The target, a putative redox protein from Negativicutes: MLSAVLNMSNPVQLTAIPSRASLLQAVIHRPVQDNGRTLIMSHGFRGSKDGSGKAVRLAEMAAEIGFTAVRYDFTPGQSLSMQVAELTSVIAFCRQHTGEQIILLGRSMGGCASLVCAAADPSIEGLALWATPCNLTETFQLALGKDYALLEQGERLKLNDSYGILELKPEFIRDFAKHDLLHSMRSLAERRIPVLVLYGTADEVVPIRQARLLYETAVQPKTFVQIDGGDHQFTQHGVLAADAVTKWLTDNFLE

The starting design, a 63-residue minibinder: MSERAQELYEEMLEIYKLYEEAYGDEGDTDEILYRLLKNFFASSGFTDEEFDEAFEKLAEYRR

Predicted structure:
Amino acid sequence: MLSAVLNMSNPVQLTAIPSRASLLQAVIHRPVQDNGRTLIMSHGFRGSKDGSGKAVRLAEMAAEIGFTAVRYDFTPGQSLSMQVAELTSVIAFCRQHTGEQIILLGRSMGGCASLVCAAADPSIEGLALWATPCNLTETFQLALGKDYALLEQGERLKLNDSYGILELKPEFIRDFAKHDLLHSMRSLAERRIPVLVLYGTADEVVPIRQARLLYETAVQPKTFVQIDGGDHQFTQHGVLAADAVTKWLTDNFLE
Amino acid sequence: MSERAQELYEEMLEIYKLYEEAYGDEGDTDEILYRLLKNFFASSGFTDEEFDEAFEKLAEYRR
């Protein structure tokens, strides 16, 4: 393991999680009183394991109630299929190094990866989807606006914004068709694992009908949490979202 | 080997043990690890010489 790095929420463990194509930077938050479950947290497009502090806070809250919380960085700019492969490696790592009882939490596109992995892995015990689309074409058309057409035409698209420079290849959007997210949700039905759909009513890239479709497609036990005024980044509603996730974890896995 | 290269080697070794646990050590592992570790440590402030010294020591460990 990489050397532990002392931070303001000590103790946390920095590590590298190997995949076939990359080494993923990761942080493990270990609880004082371990409840035997691991929460794997997958960030969204242009995000990071830190989530501007929101992911760190949620991981700390989960650890306070006994979960081992794992945050990691995807390789930037990858297709959903590549994110699924990376998360599959993270799941395998956590099974060996943190515990076999695994819950997936995914934000936005990271929720899409989490849903696909949960559908493919019967050992996953819960799924939390935070601002997660079920129609990536619609969501990225809204997010990229007119620039989406460059990718459709086979051009590379260079983004240069507050997150830095990122180049998207046309394969990024061509890969969307390989994944039927509502079918993935249906495939969970017989497993009866808890599912959370958490959504902000002001989300500018995930229309509410996508969240409603995910929730309607899931079977019990399932929970829908709608946060009035929440945008896609949860700019002013991050605490409410973290509280909702923590309550869901408590209600479904503790007791 | 410099103290910095030794520190880097120790981190490489920890990562290698995790990699080997997951994927084994096959004929193409040396080339794969070089690329993965170079990328992983790209922003860590080590020189190319420090990296290559540490990687050579890792190669010796791997035999």
């Amino acid at each position: 393991m990489l050397s532990a790095v002392l931070n303001m929420s000590n103790p946390v463990q920095l590590t590298a999680i190997p995949s076939r194509a990359s080494l993923l930077q990761a942080v493990i938050h270990r609880p004082v009183q371990d409840n035997g479950r691991t929460l794997i947290m997958s960030h969204g497009f242009r995000g990071s394991k830190d989530g501007s502090g929101k992911a760190v806070r949620l991981a700390e809250m989960a650890a306070e109630i006994g979960f081992t919380a794992v945050r990691y960085d995807f390789t930037p700019g990858q297709s959903l299929s590549m994110q699924v492969a990376e998360l599959t490696s993270v799941i395998a790592f956590c099974r060996q190094h943190t515990g076999e009882q695994i819950i997936l939490l995914g934000r936005s596109m990271g929720g899409c990866a989490s849903l696909v992995c949960a559908a493919a892995d019967p050992s996953i015990e819960g799924l939390a989807l935070w601002a997660t689309p079920c129609n990536l074409t619609e969501t990225f058309q809204l997010a990229l606006g007119k620039d989406y057409a460059l990718l459709e035409q086979g051009e590379r698209l260079k983004l240069n914004d507050s997150y830095g420079i990122l180049e998207l290849k046309p394969e990024f959007i061509r890969d969307f068709a390989k994944h039927d997210l509502l079918h993935s949700m249906r495939s969970l039905a017989e497993r009866r694992i808890p599912v959370l759909v958490l959504y902000g009513t002001a989300d500018e890239v995930v229309p509410i009908r996508q969240a409603r479709l995910l929730y309607e497609t899931a079977v019990q036990p399932k929970t829908f949490v709608q946060i009035d005024g929440g945008d896609h980044q949860f700019t002013q509603h991050g605490v409410l979202a973290a509280d909702a996730v923590t309550k869901w974890l408590t209600d479904n896995f503790l007791e | 080997m410099s103290e910095r290269a030794q520190e880097l080697y120790e981190e490489m070794l920890e990562i290698y043990k995790l990699y080997e646990e997951a994927y084994g050590d096959e004929g193409d592992t040396d080339e794969i690890l070089y690329r993965l570790l170079k990328n992983f440590f790209a922003s860590s402030g080590f020189t190319d010489e420090e990296f290559d010294e540490a990687f050579e020591k890792l190669a010796e460990y791997r035999r």

The site spans target strands carrying Ala16, Pro18 and Leu23, a helix carrying Ser89, Phe93 and His97, and neighboring loops. The binder's first helix meets it with Ile15, Leu18, Tyr19, Glu21 and Tyr23, and its second with Leu36, Leu37 and Phe40. All structures and outcomes here are computed, not measured. Each step modifies the parent, meaning the best design so far.

The first step, E11A/Y34R, replaces a residue in each binder helix, neither in steady contact with the target. Computed binding goes up, and this becomes the parent. Ala11 rests against the target's Leu6, while Arg34 finds no partner. The binder's Ile15, Phe40 and Phe46 also pick up the target's Leu6, Val5 and Leu2, respectively. Alanine plausibly suits this greasy loop better than glutamate, but the credit cannot be assigned to either replacement alone.

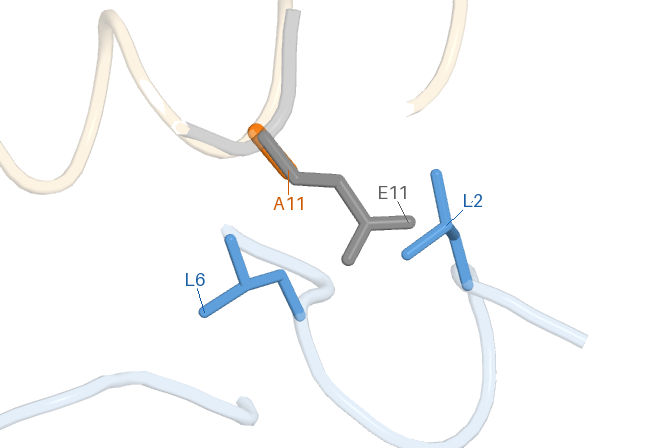
E11A, with the old side chain gray, the new one orange, and the target's Leu2 and Leu6 blue. Dashes in these pictures mark polar contacts in a single prediction; the discussion ignores those that don't recur across predictions.

D28L changes a binder loop aspartate with no lasting target contact. The variant ranks better and is carried forward. Leu28 makes no contact either, but the binder's Tyr19 gains a hydrogen bond to the backbone of target Arg20, while its Phe40 leaves target Val5. The benefit may be indirect, through a shift in the loop.

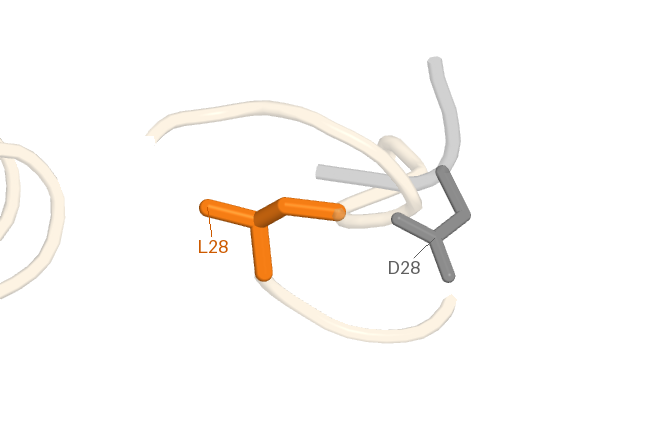
D28L, with no target residue close enough to draw.

Y19E replaces the first-helix tyrosine that lies against the target's Pro18 and bonds to its Arg20 backbone. Computed binding goes down sharply, so the parent stays. The model cannot place this variant with confidence. Glutamate probably lacks both the flat face to cover proline and the hydroxyl to donate a hydrogen bond.

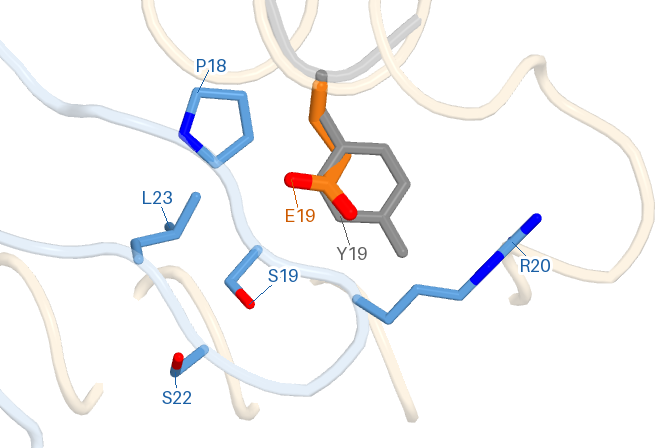
Y19E laid onto the parent's pose, near target Pro18, Arg20 and Leu23.

K17E/I32E alters one position in each helix, both without steady target contacts. The ranking hardly moves, and the pair is not kept. Neither glutamate engages the target, which may be why the added charge is tolerated.

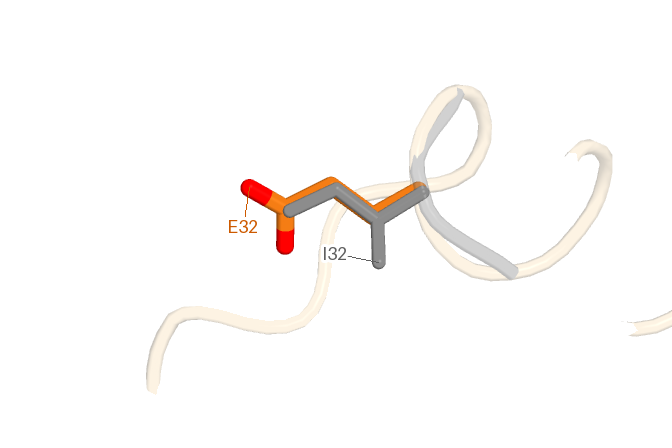
I32E, with no target residue within drawing range.

Next, E20L swaps out a first-helix glutamate that has no regular partner on the target. Predicted binding is about the same, and the parent stands. Leucine finds no partner either, so its hydrophobic surface seems to go unused.

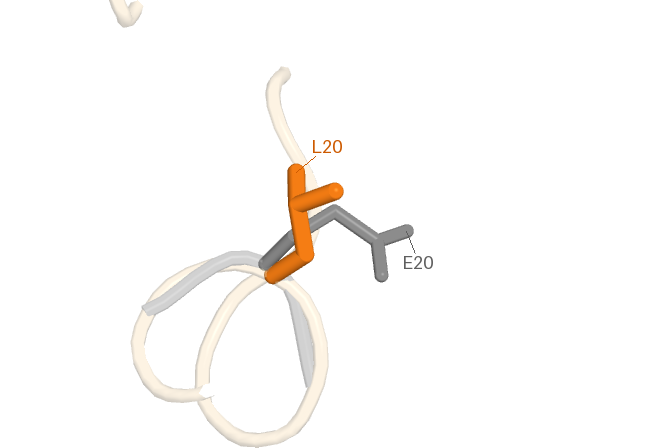
E20L, with no target residue near enough to show.

E14V replaces a first-helix glutamate that touches the target's Leu2 in the parent. The result is a better predicted binder and becomes the new parent. Val14 settles against target Leu6 instead, joining the binder's Ala11. A compact nonpolar side chain likely matches these leucines better than a carboxylate, which prefers to stay in water.

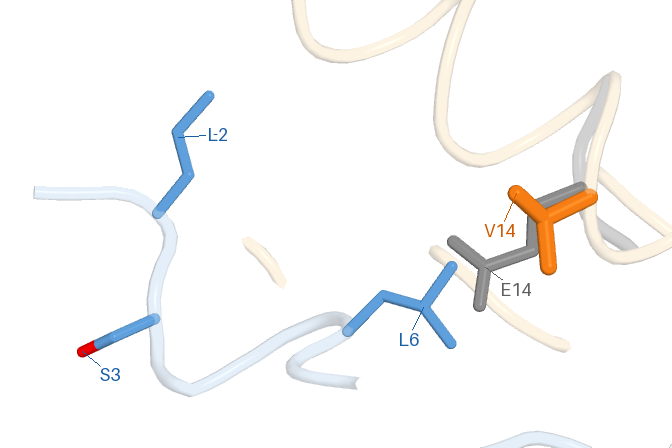
E14V beside the target's Leu2, Ser3 and Leu6.

In A22Y, the outgoing residue is a first-helix alanine that just grazes target Pro18. The variant ranks far worse and is dropped. Tyr22 reaches the target's Pro18, Ala92, Phe93, Gln96 and His97, hydrogen bonding to the last two, but the binder's Glu21 loses its hold on that same pair. The ring may crowd a tight spot and displace a useful neighbor, so new contacts need not mean a better fit.

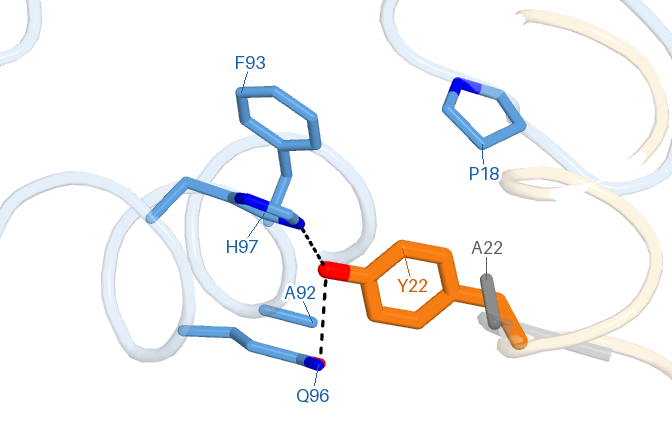
A22Y among target Pro18, Ala92, Phe93, Gln96 and His97.

L36I changes a second-helix leucine lying across the target's Ser22 and Leu23. It is predicted to impair binding greatly, and leucine stays. Ile36 keeps target Leu23 but loses Ser22, although the binder's Ile15 gains contact with target Leu6. Isoleucine is the same size but branches closer to the backbone, which suggests that shape matters against this strand.

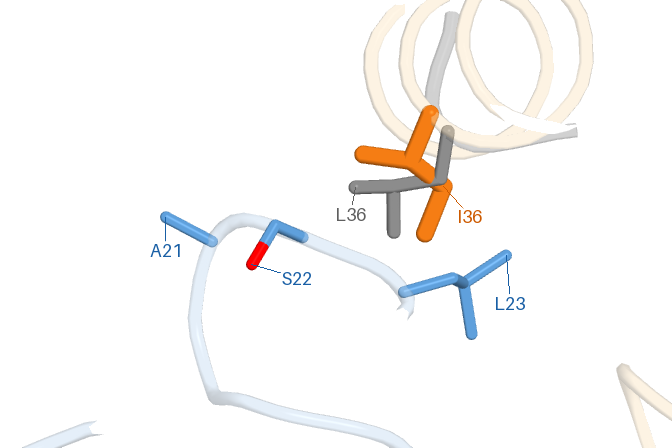
L36I with the target's Ala21, Ser22 and Leu23.

R4V replaces an arginine early in the first helix that has no stable target contact. Computed binding is essentially level, leaving the parent in place. Valine also stays unengaged, apparently outside the working interface.

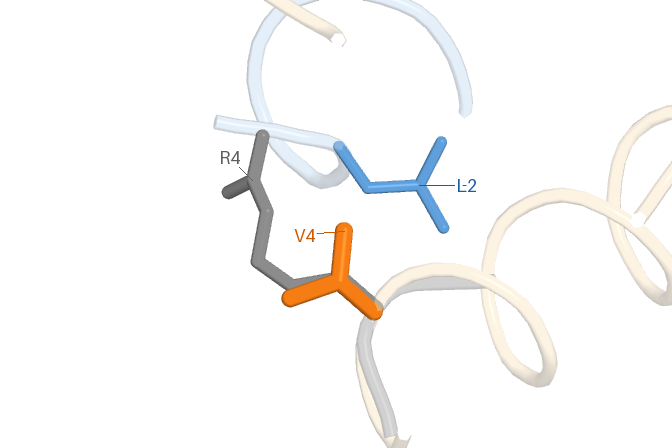
R4V and the target's Leu2.

Y23D acts on a first-helix tyrosine that nestles against target Pro18, Ser19 and Arg20, and hydrogen bonds to the Pro18 backbone and to Ser89. By the model, the variant is much less likely to bind, and it is set aside. Asp23 holds none of these contacts, probably being too short to bridge the target's strand and helix. The binder's Tyr19 picks up target Leu23 and a bond to the Ser22 backbone, without making up the loss.

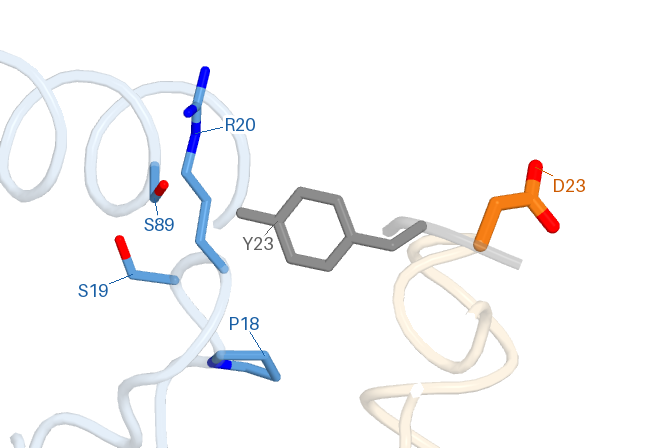
Y23D near target Pro18, Ser19, Arg20 and Ser89.

Y19L/L37R changes both the tyrosine at target Pro18 and Arg20 and a second-helix leucine that only brushes target Leu23. This is a far poorer predicted binder, so neither replacement is kept. No reliable bound arrangement emerges. Losing the ring and hydroxyl could be responsible, as could putting a charge beside a nonpolar patch.

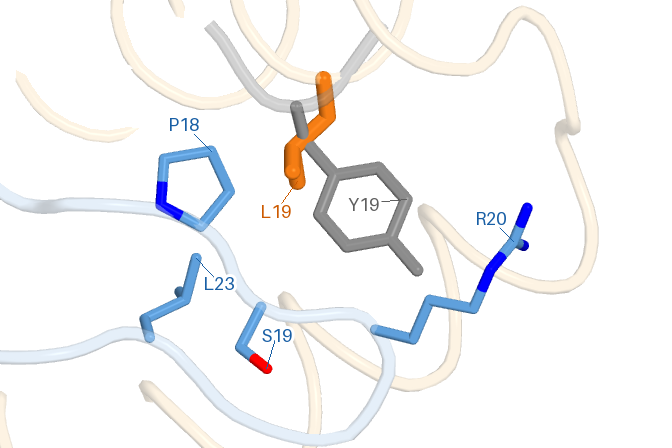
Y19L overlaid on the parent's pose, with target Pro18, Ser19, Arg20 and Leu23.

V14L/Y19F enlarges the valine touching target Leu6 and removes the hydroxyl from the tyrosine at target Pro18 and Arg20. The pair ranks worse, and the parent remains. Leu14 loses steady contact, while Phe19 still covers the proline but makes no backbone hydrogen bond. Either loss might account for the decline.

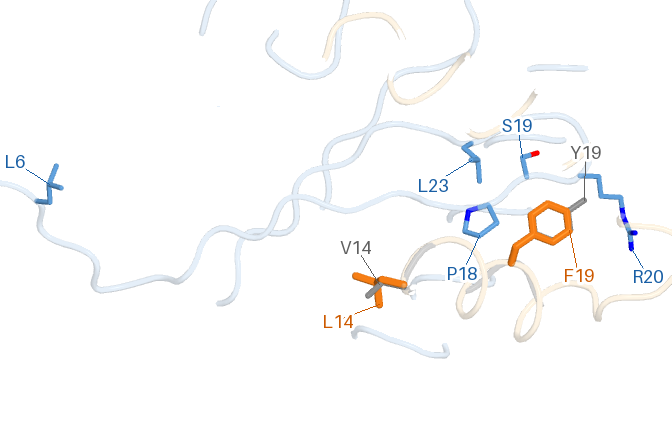
V14L/Y19F with target Leu6, Pro18, Arg20 and Leu23.

A11K/Y19N replaces the alanine against target Leu6 along with that same tyrosine. Computed binding falls steeply, and the variant is discarded. The model settles on no trustworthy placement. Lysine may suit the nonpolar loop poorly, and asparagine may be too short to stand in for tyrosine, but this step cannot separate the two.

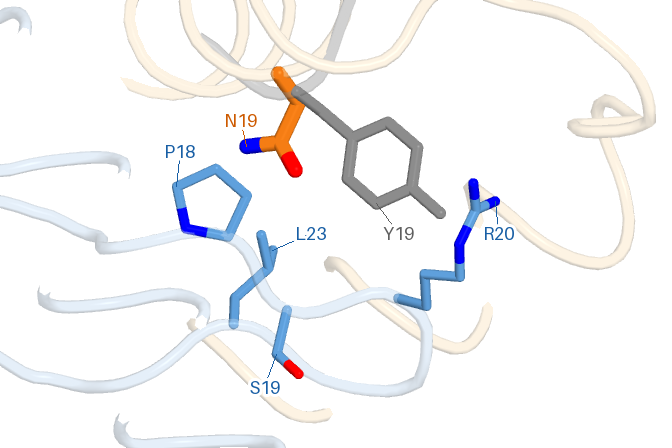
Y19N set onto the parent's pose, beside target Pro18, Ser19, Arg20 and Leu23.

In the second helix, L36H/F41Y changes the leucine on target Ser22 and Leu23 and a phenylalanine without a consistent target contact. The design ranks much worse and is not carried on. Its position on the target is uncertain. Given L36I, a polar ring at binder position 36 is the likelier cause, though F41Y may contribute.

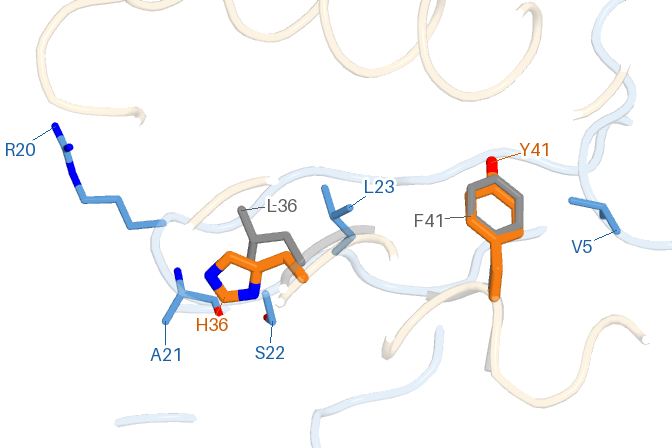
L36H/F41Y laid onto the parent's pose, near target Val5, Ser22 and Leu23.

Y19F alone removes only the hydroxyl from the tyrosine that meets target Pro18 and the Arg20 backbone. The model finds binding far less likely, and tyrosine stays. No dependable complex is predicted, which suggests that the hydroxyl matters as well as the ring. The contacts do not explain why the drop is smaller when V14L comes along.

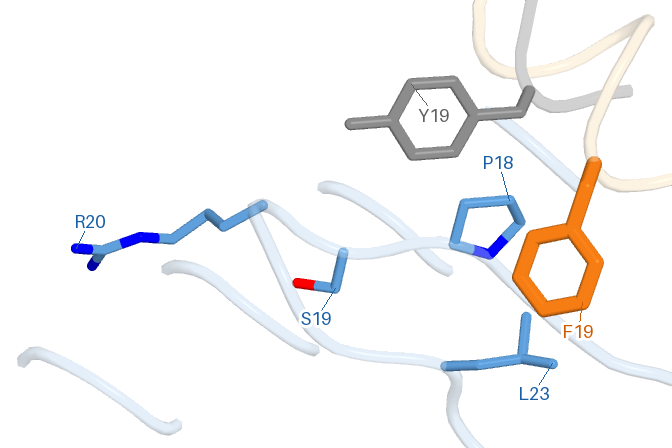
Y19F with the target's Pro18, Ser19, Arg20 and Leu23.

The best design overall carries E11A/E14V/D28L/Y34R, ranks far better than the start, and has a confidently predicted interface: MSERAQELYEAMLVIYKLYEEAYGDEGLTDEILRRLLKNFFASSGFTDEEFDEAFEKLAEYRR

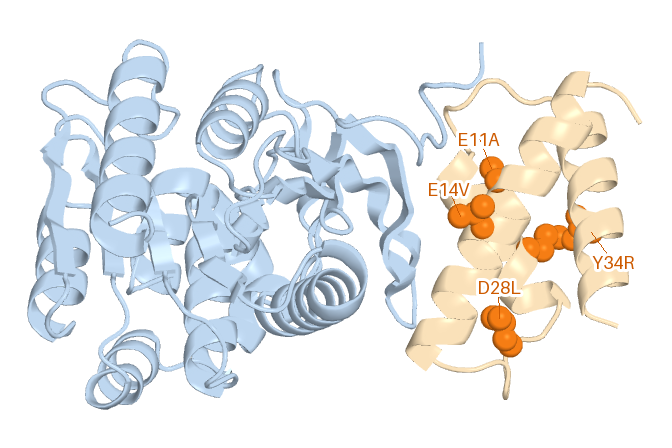
The final complex, with the target pale blue, the binder pale orange, and side chains that differ from the start as orange spheres.

Against this target, the predictions favor tyrosines at binder positions 19 and 23, where they both cover target Pro18 and hydrogen bond to the nearby backbone. They favor leucine at 36, against target Ser22 and Leu23, and small nonpolar residues at 11 and 14, facing target Leu6, with the clearer evidence for Val14. Leucine at 28 appears to help indirectly. The binder's Ile15, Leu18 and Phe40 supply further nonpolar packing, and its Glu21 bonds to target Gln96 and His97, though none of these is varied.

The predictions are largely indifferent to the replacements tried at binder positions 4, 17, 20 and 32. They argue against a bulky ring at 22, a differently branched or polar side chain at 36, and giving up either interface tyrosine, even for phenylalanine at 19.